Biochemist: What surface does the binder cover on this GemA/Gp16 family phage protein from Edwardsiella tarda?

Structural biologist: A mostly helical face, with charged and polar side chains beside a few hydrophobic ones. No binding measurements enter this discussion; structures and outcomes alike are predictions.

Biochemist: The target sequence is: MRSNAIKLIHVARRTLGLDDETYRAMLATVIPGKSSCRDMSLQELKKVINALEDKGFIVKAAKRPRRMTS

The starting antibody Fv, numbered sequentially along each chain, is: VH: QVQLVQSGAEVKKPGASVKVSCKVSGYSITKIITHWVRQAPGKGLEWMGGFNGGNGDTIYAQKFQGRVTMTEDTSTDTAYMELSSLRSEDTAVYYCATSKPRRFNPGAMRPWGRGTLVTVSS VL: QSALTQPPSASGSPGQSVTISCTGTSSEIGEDSTVSWYQQHPGKAPKLMIYEDDSRASGVPDRFSGSKSGNTASLTVSGLQAEDEADYYCSSSNDSTRIVVFGTGTKVTVL

Computed backbone of the complex, before any changes:
Amino acid sequence: MRSNAIKLIHVARRTLGLDDETYRAMLATVIPGKSSCRDMSLQELKKVINALEDKGFIVKAAKRPRRMTS
Amino acid sequence: QVQLVQSGAEVKKPGASVKVSCKVSGYSITKIITHWVRQAPGKGLEWMGGFNGGNGDTIYAQKFQGRVTMTEDTSTDTAYMELSSLRSEDTAVYYCATSKPRRFNPGAMRPWGRGTLVTVSS
Amino acid sequence: QSALTQPPSASGSPGQSVTISCTGTSSEIGEDSTVSWYQQHPGKAPKLMIYEDDSRASGVPDRFSGSKSGNTASLTVSGLQAEDEADYYCSSSNDSTRIVVFGTGTKVTVL
Repeated sequence: MRSNAIKLIHVARRTLGLDDETYRAMLATVIPGKSSCRDMSLQELKKVINALEDKGFIVKAAKRPRRMTS
Repeated sequence: QVQLVQSGAEVKKPGASVKVSCKVSGYSITKIITHWVRQAPGKGLEWMGGFNGGNGDTIYAQKFQGRVTMTEDTSTDTAYMELSSLRSEDTAVYYCATSKPRRFNPGAMRPWGRGTLVTVSS
Repeated sequence: QSALTQPPSASGSPGQSVTISCTGTSSEIGEDSTVSWYQQHPGKAPKLMIYEDDSRASGVPDRFSGSKSGNTASLTVSGLQAEDEADYYCSSSNDSTRIVVFGTGTKVTVL
């Protein structure tokens, strides 16, 4: 789904330490005219992930949240 | 700059096996997925399977499960496809083609080899 | 084994547009799959034209465009030229299973 794609892109951003300006420039390079994941379709988000993977930016799946137990 | 050089044409009898090779040059086979696609004379393209050179993951099309084996030799950057128990219907041009090991669209294939004609006749 | 459904032929005069449909099941063409298009001239290997549903491969003219809606993908060739006469195949790749399926193929004739 779309939300999982956005989470993966945010993991890549954090892993690479991209500041907001660099991150938005990267998005606009991959999807001309768009600099925010909120403006992207699922198809466009997949293109962003593929582009990041082509450059070696994403090597691991997003980590699961810790379980809250008593 | 990446080139795929396939082995030469083969003539086989029904019941035999054939092993087609595909040498990758200009790139490491460990960084790509190698697909095998066949095309019978006058017919369409038919995907047979793919082999991920980086981790060895292999997926065969259901139609060929049990008859096809795809392997790679990383020391020579060469992929192999072996098809056993050949029948006349297996007469086709066999292509190797590559794709990037992407999370999405791993089947976008570029480049392609020139193809290997395998003729199965009595 | 199933193949994606394409019309067997399409034709147009130079300068016109042709659109080729490619239809599959929801598991073959949908949100969890990705479509590519290939051009094949006689005696040659297929050439990747469109990947990721609507992205042009490098060196492919912008008169080639792809789209996907529902369980149908389309390739449109505008400004039709003599060299566009070829067979065209769609393919789909499922994101989860990684299974690839080719379409039945469409022969495009330039009149």

The first step is light-chain S33R + D53Y + D54E. S33 has no stable contact, D53 grazes target Q43, and D54 hydrogen-bonds to Q43 and forms a salt bridge with target K47. Is binding impaired?

Structural biologist: Yes, severely, in the prediction. The antibody can't be placed reliably, so there are no new contacts to read. Glutamate keeps the charge but lengthens the reach; any of the swaps could be responsible.

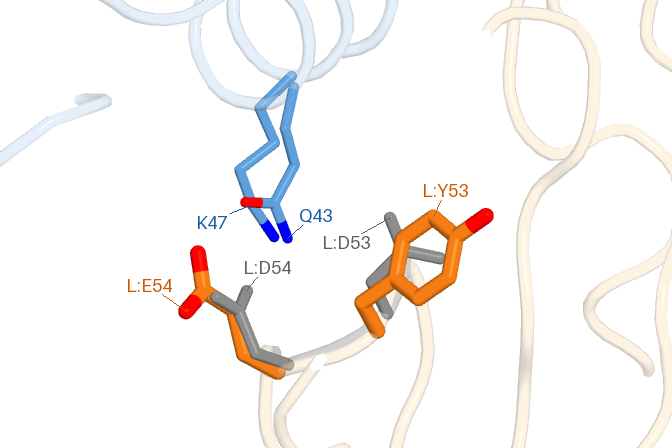
Light-chain D54E + D53Y overlaid on the earlier pose near target Q43 and K47, with old side chains gray, new ones orange and target residues blue. Throughout, dashed lines are the polar contacts of just the one model drawn; a bond that most other predictions lack is treated as absent in the text.

Biochemist: Heavy-chain R103, in CDR-H3, rests against target L8 and holds E53 by a salt bridge and a backbone hydrogen bond. Light-chain D54 holds Q43 and K47. Would heavy-chain R103D + light-chain D54N be a gain or a loss?

Structural biologist: A large predicted loss, with no trustworthy pose. One swap puts an acid near target E53 and the other removes the charge facing K47, so both are plausible causes.

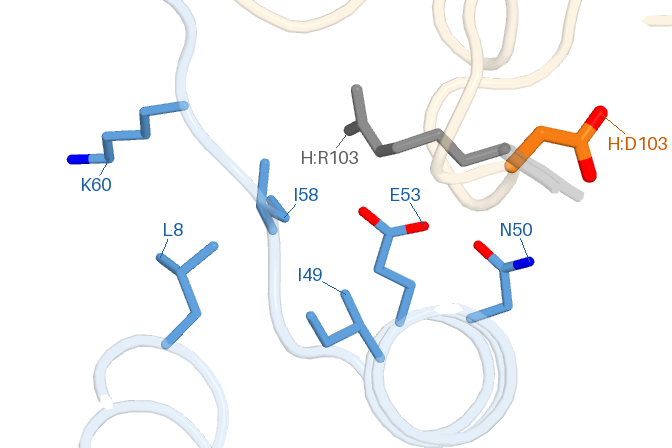
Heavy-chain R103D with target L8, I49, N50 and E53.

Biochemist: If we make light-chain D54Y alone, replacing that CDR-L2 partner of Q43 and K47, do we lose affinity?

Structural biologist: Yes, predicted affinity falls sharply, and the pose becomes uncertain. Tyrosine is bulky and can't form the salt bridge, which suggests this spot prefers a small acid.

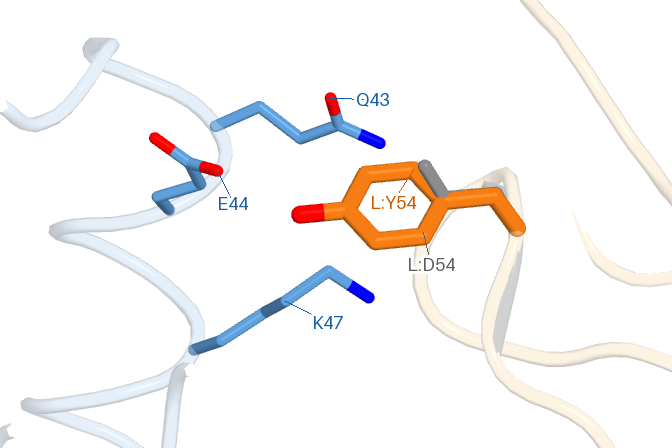
Light-chain D54Y overlaid on the earlier pose, with target Q43, E44 and K47.

Biochemist: Heavy-chain F104 lies against target K46, I49 and N50, with a backbone hydrogen bond to N50, which heavy-chain N105 brushes. With heavy-chain F104Y + N105D + light-chain D54L, again replacing the partner of Q43 and K47, is binding tightened or loosened?

Structural biologist: Loosened, by the look of the model, which finds no dependable pose. Losing the light-chain acid could explain it, but the heavy-chain swaps can't be judged separately.

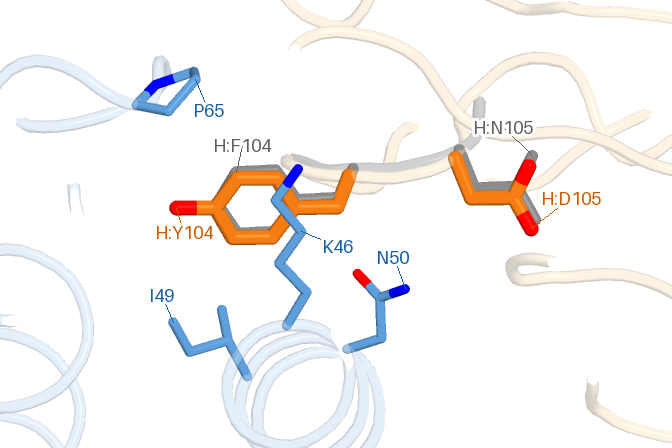
Heavy-chain F104Y + N105D with target K46, I49 and N50.

Biochemist: Heavy-chain K100 makes a salt bridge with the target's own D54, and light-chain E31 has a backbone hydrogen bond with target K46. How does heavy-chain K100L + light-chain E31I change affinity?

Structural biologist: It probably lowers it, and the modelled placement is unreliable. Both swaps put hydrophobic side chains near charged target residues, perhaps sacrificing useful attraction.

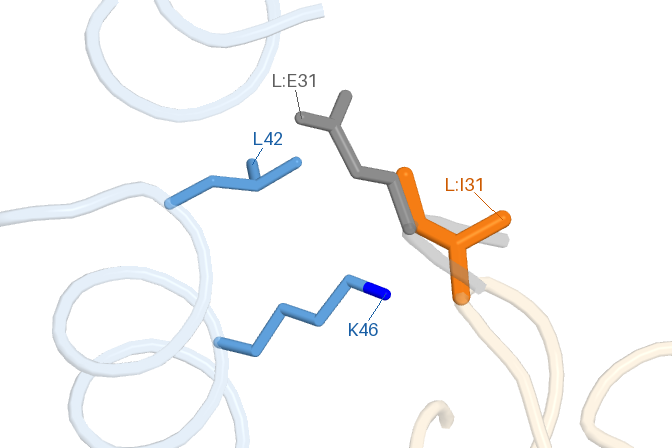
Light-chain E31I with target L42 and K46.

Biochemist: Light-chain E52 touches target K47, with a salt bridge and a backbone hydrogen bond, and also hydrogen-bonds to N50. Heavy-chain F104 covers K46, I49 and N50, and light-chain E31 bonds to K46. Heavy-chain F104D + light-chain E31I + E52N: keep or toss?

Structural biologist: Toss; predicted binding is far worse, without a credible pose. Aspartate seems a poor replacement for a ring against I49, but the light chain also loses acids near the lysines, so the cause is unresolved.

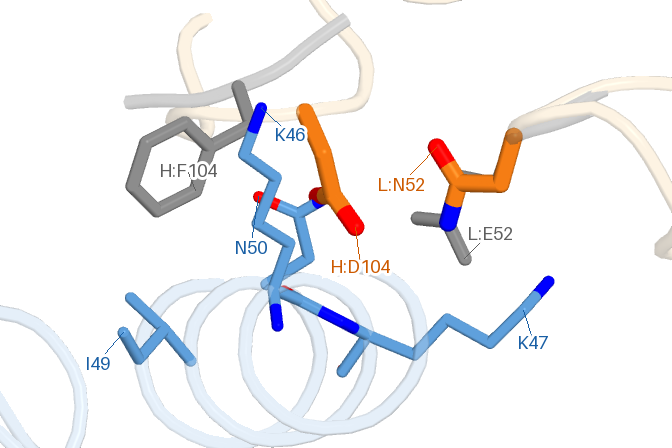
Heavy-chain F104D + light-chain E52N overlaid on the earlier pose, with target K46, K47, I49 and N50.

Biochemist: Is binding impaired by heavy-chain K100H alone, changing the lysine paired with target D54?

Structural biologist: Yes, the prediction has it impaired, with the placement in doubt. Histidine is shorter and mostly neutral, so the starting design probably benefits from that salt bridge.

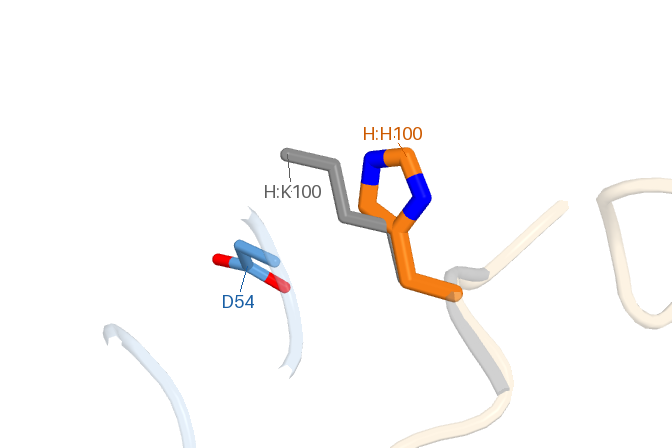
Heavy-chain K100H overlaid on the earlier pose, with target D54.

Biochemist: Heavy-chain R102 also pairs with target D54, and leans on N50. Would R102H be a gain or a loss?

Structural biologist: Neither one, as computed. The pose shifts, and histidine keeps the N50 contact while hydrogen-bonding to target D54. A polar bond apparently suffices here. With no gain, the starting design remains the current lead.

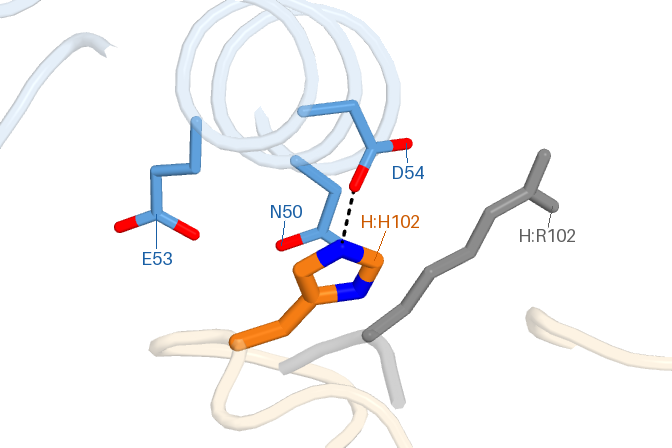
Heavy-chain R102H with target N50, E53 and D54.

Biochemist: If we make heavy-chain R103Y, replacing the arginine that touches target L8 and pairs with E53, do we lose affinity?

Structural biologist: No, we're predicted to gain it, and this becomes the current lead. In an adjusted pose, tyrosine contacts both L8 and V59 of the target and keeps the backbone hydrogen bond with E53. Covering that hydrophobic patch seems worth more than the lost salt bridge.

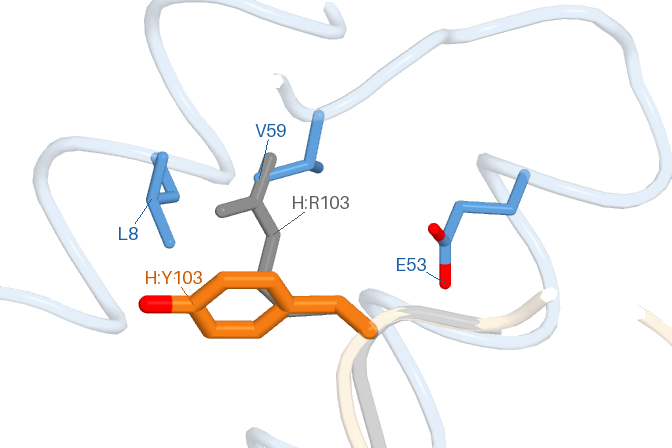
Heavy-chain R103Y with target L8, E53 and V59, the old binder overlaid on the new pose.

Biochemist: Heavy-chain N55 and G56, in CDR-H2, have no lasting target contact, while Y103 now covers L8 and V59. With heavy-chain N55F + G56N + Y103F, is binding tightened or loosened?

Structural biologist: Greatly loosened, going by the prediction. F103 keeps the tyrosine's contacts, F55 skims target R64, and N56 stays clear. The pose moves, and heavy-chain I59 meets target R67. These contacts don't explain the drop, and we can't pin it on the missing hydroxyl.

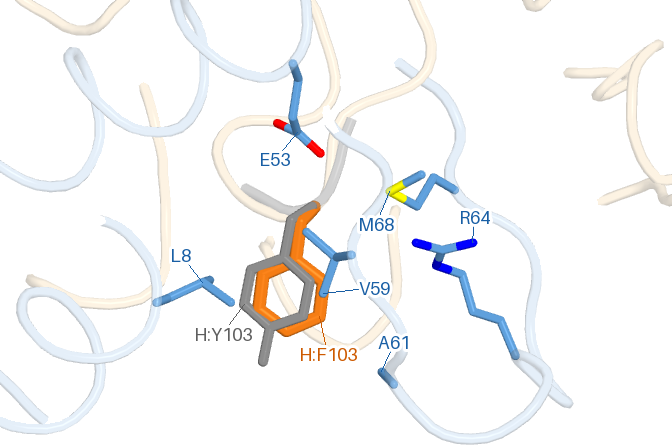
Heavy-chain Y103F with target L8, E53, V59 and R64.

Biochemist: In the current lead, heavy-chain R102 engages target N50 and D54, and F104 touches K46 and I49. Light-chain E52 contacts and bonds to both K47 and N50. How does heavy-chain R102K + F104Y + light-chain E52I change affinity?

Structural biologist: It probably raises it, so all these swaps carry forward. K102 keeps the salt bridge to target D54, lies along E53, and hydrogen-bonds to N50's side chain and backbone. Y104 extends its coverage to A5. I52 sits against K47 and N50, with a backbone hydrogen bond to Q43.

As the pose shifts, light-chain S33 gains a backbone hydrogen bond with K46, while light-chain S55 loses its bond to K47 and heavy-chain K100 loses its salt bridge. A closer fit may outweigh the lost charge pairs, though no single swap can take the credit.

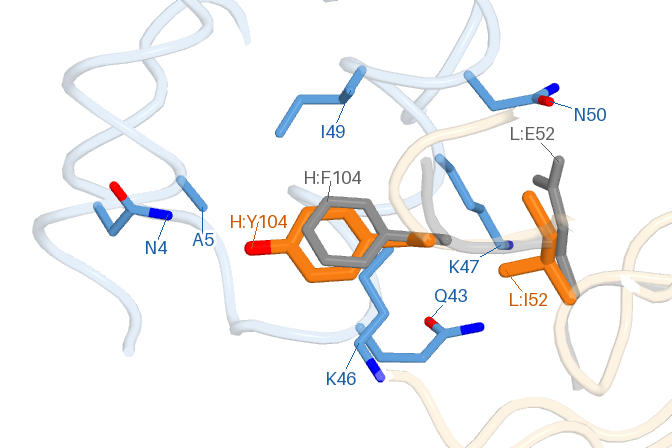
Heavy-chain F104Y + light-chain E52I with target A5, Q43, K46, K47, I49 and N50.

Biochemist: Heavy-chain D57, in CDR-H2, makes no consistent contact with the target. D57S: keep or toss?

Structural biologist: Either. Predicted binding is about the same, and serine makes no stable contact either, which likely explains it. The current lead keeps its aspartate.

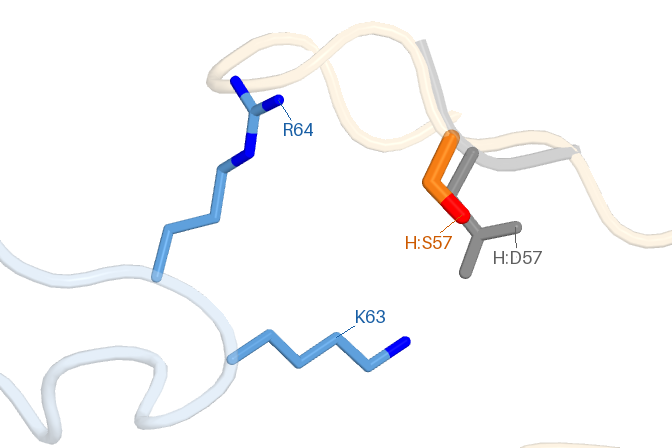
Heavy-chain D57S with target K63 and R64.

Biochemist: Heavy-chain Y104 covers target A5, K46 and I49, and light-chain D32 grazes M1 and K46. Is binding impaired by heavy-chain Y104R + light-chain D32E?

Structural biologist: Yes, heavily, according to the model. R104 has no stable contact, and E32 only brushes M1, L42 and K46. The pose shifts, bringing heavy-chain Y103 against I49 but costing K102 its bond to the N50 backbone. I suspect the lost ring, though that swap isn't isolated.

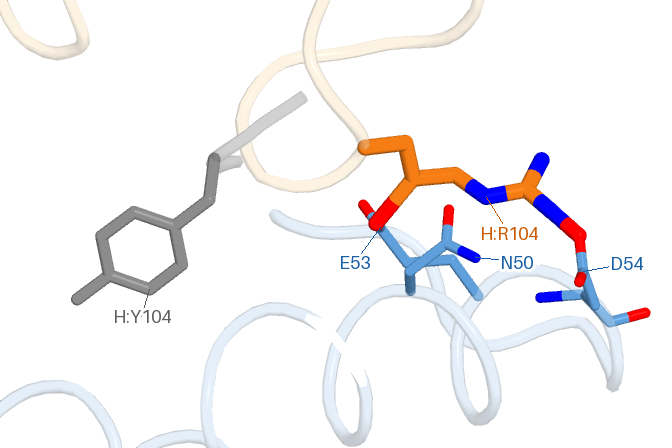
Heavy-chain Y104R with target N50, E53 and D54, the old binder overlaid on the new pose.

Biochemist: Light-chain S55 now only skims target K47. Would light-chain S55P + heavy-chain Y104T, again replacing the ring over A5, K46 and I49, be a gain or a loss?

Structural biologist: A predicted loss. In a shifted pose, T104 touches K46, I49 and N50 and hydrogen-bonds to E53, but misses A5. P55 presses against K47, and heavy-chain K102 loses its bond to the N50 backbone. Threonine may be too small, or proline may distort CDR-L2.

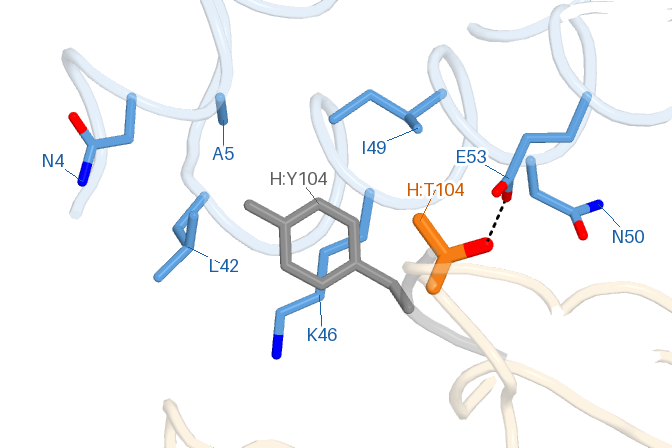
Heavy-chain Y104T with target A5, K46, I49, N50 and E53.

Biochemist: If we make light-chain S55F alone, at that glancing contact with K47, do we lose affinity?

Structural biologist: Yes, computed affinity falls, even though the ring lies against K47. The pose moves too. As with proline, extra contact brings no benefit, so this edge may prefer a small polar residue.

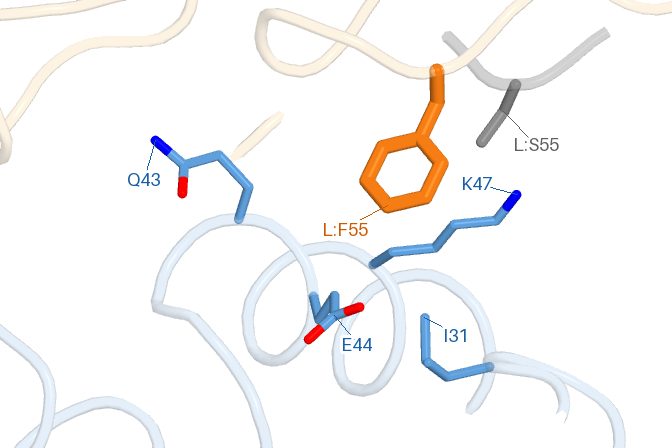
Light-chain S55F with target Q43, E44 and K47.

Biochemist: Neither heavy-chain D57 nor P106, in CDR-H3, touches the target consistently. With heavy-chain D57S + P106S, is binding tightened or loosened?

Structural biologist: Tightened, by the look of the prediction, and both swaps enter the current lead. Neither serine makes a stable contact, but the pose shifts. Heavy-chain N105 now hydrogen-bonds to target N50 and light-chain T34 meets K46, while heavy-chain K102 gives up its bond to the N50 backbone. Since D57S alone is neutral, P106S is the likelier cause, perhaps by freeing the loop, though the pair could act together.

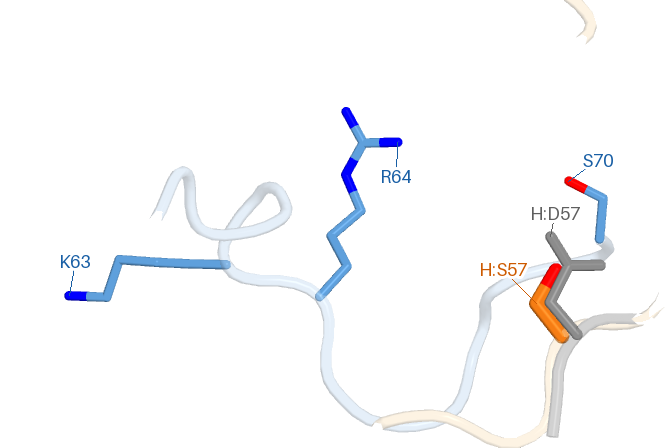
Heavy-chain D57S with target K63, R64 and S70.

Biochemist: Heavy-chain K102 engages target N50, E53 and D54. Light-chain I52 lies against K47 and N50, with a backbone bond to Q43. How does heavy-chain K102R + light-chain I52S change affinity?

Structural biologist: It probably lowers it. R102 keeps the salt bridge, touches N50 and bonds to its backbone, but S52 hardly reaches K47 or N50. In the altered pose, heavy-chain Y104 gains a backbone bond with N50 and loses A5, and light-chain S33 and T34 let go of K46. Losing isoleucine's bulk may loosen the light chain's fit, but arginine could contribute.

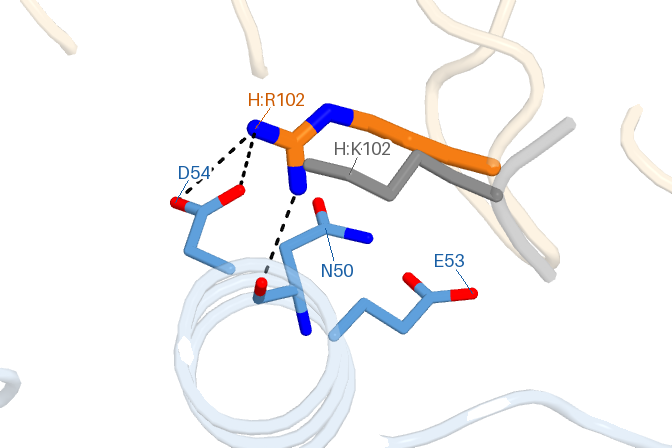
Heavy-chain K102R with target N50, E53 and D54.

Biochemist: Light-chain D54 still hydrogen-bonds to target Q43 and pairs with K47. D54A: keep or toss?

Structural biologist: Toss; modelled binding worsens. Alanine only brushes those residues. It adds no bulk, so the lost polar bonds are the likely reason.

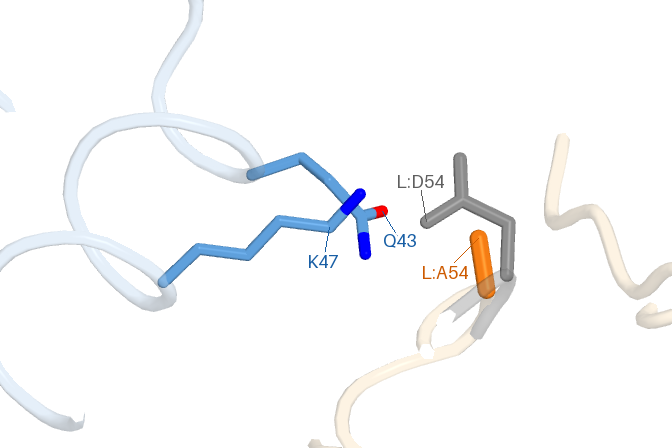
Light-chain D54A with target Q43 and K47.

Biochemist: Which design comes out best overall?

Structural biologist: The current lead, carrying heavy-chain D57S + R102K + R103Y + F104Y + P106S and light-chain E52I. It is predicted to bind far better than the start, with moderate confidence in the interface.

Its sequence is: VH: QVQLVQSGAEVKKPGASVKVSCKVSGYSITKIITHWVRQAPGKGLEWMGGFNGGNGSTIYAQKFQGRVTMTEDTSTDTAYMELSSLRSEDTAVYYCATSKPKYYNSGAMRPWGRGTLVTVSS VL: QSALTQPPSASGSPGQSVTISCTGTSSEIGEDSTVSWYQQHPGKAPKLMIYIDDSRASGVPDRFSGSKSGNTASLTVSGLQAEDEADYYCSSSNDSTRIVVFGTGTKVTVL

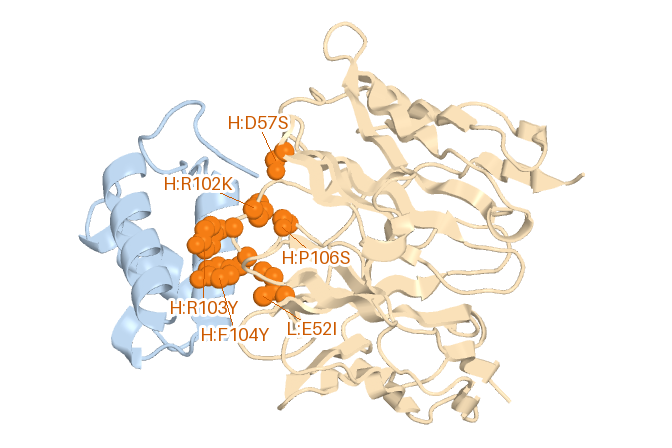
The final complex, with the target pale blue, the binder pale orange and side chains that differ from the start shown as orange spheres.

Biochemist: So what does this target want from a binder?

Structural biologist: In CDR-H3, the predictions favor tyrosine at heavy-chain 103 over target L8 and V59, and an aromatic ring at 104 over A5, K46 and I49. Position 102 suits a hydrogen-bond donor facing target D54, here lysine. N105 bonds to target N50, possibly helped by serine replacing proline at 106.

On the light chain, they favor aspartate at 54 for target Q43 and K47; every variant replacing it fares worse, even the one with glutamate. Isoleucine at 52 appears to suit K47 and N50, though it is never tested alone. Light-chain E31, S33, T34 and D95 surround target K46, with the like charge of light-chain K68 nearby as a possible liability.

The predictions argue against a bulky ring at light-chain 55 and, less directly, against small or charged residues at heavy-chain 104 or an acid at 103. Overall, they favor rings on the hydrophobic patches and selected charge pairs beside them, since some salt bridges can be traded away while the one from light-chain D54 appears worth protecting.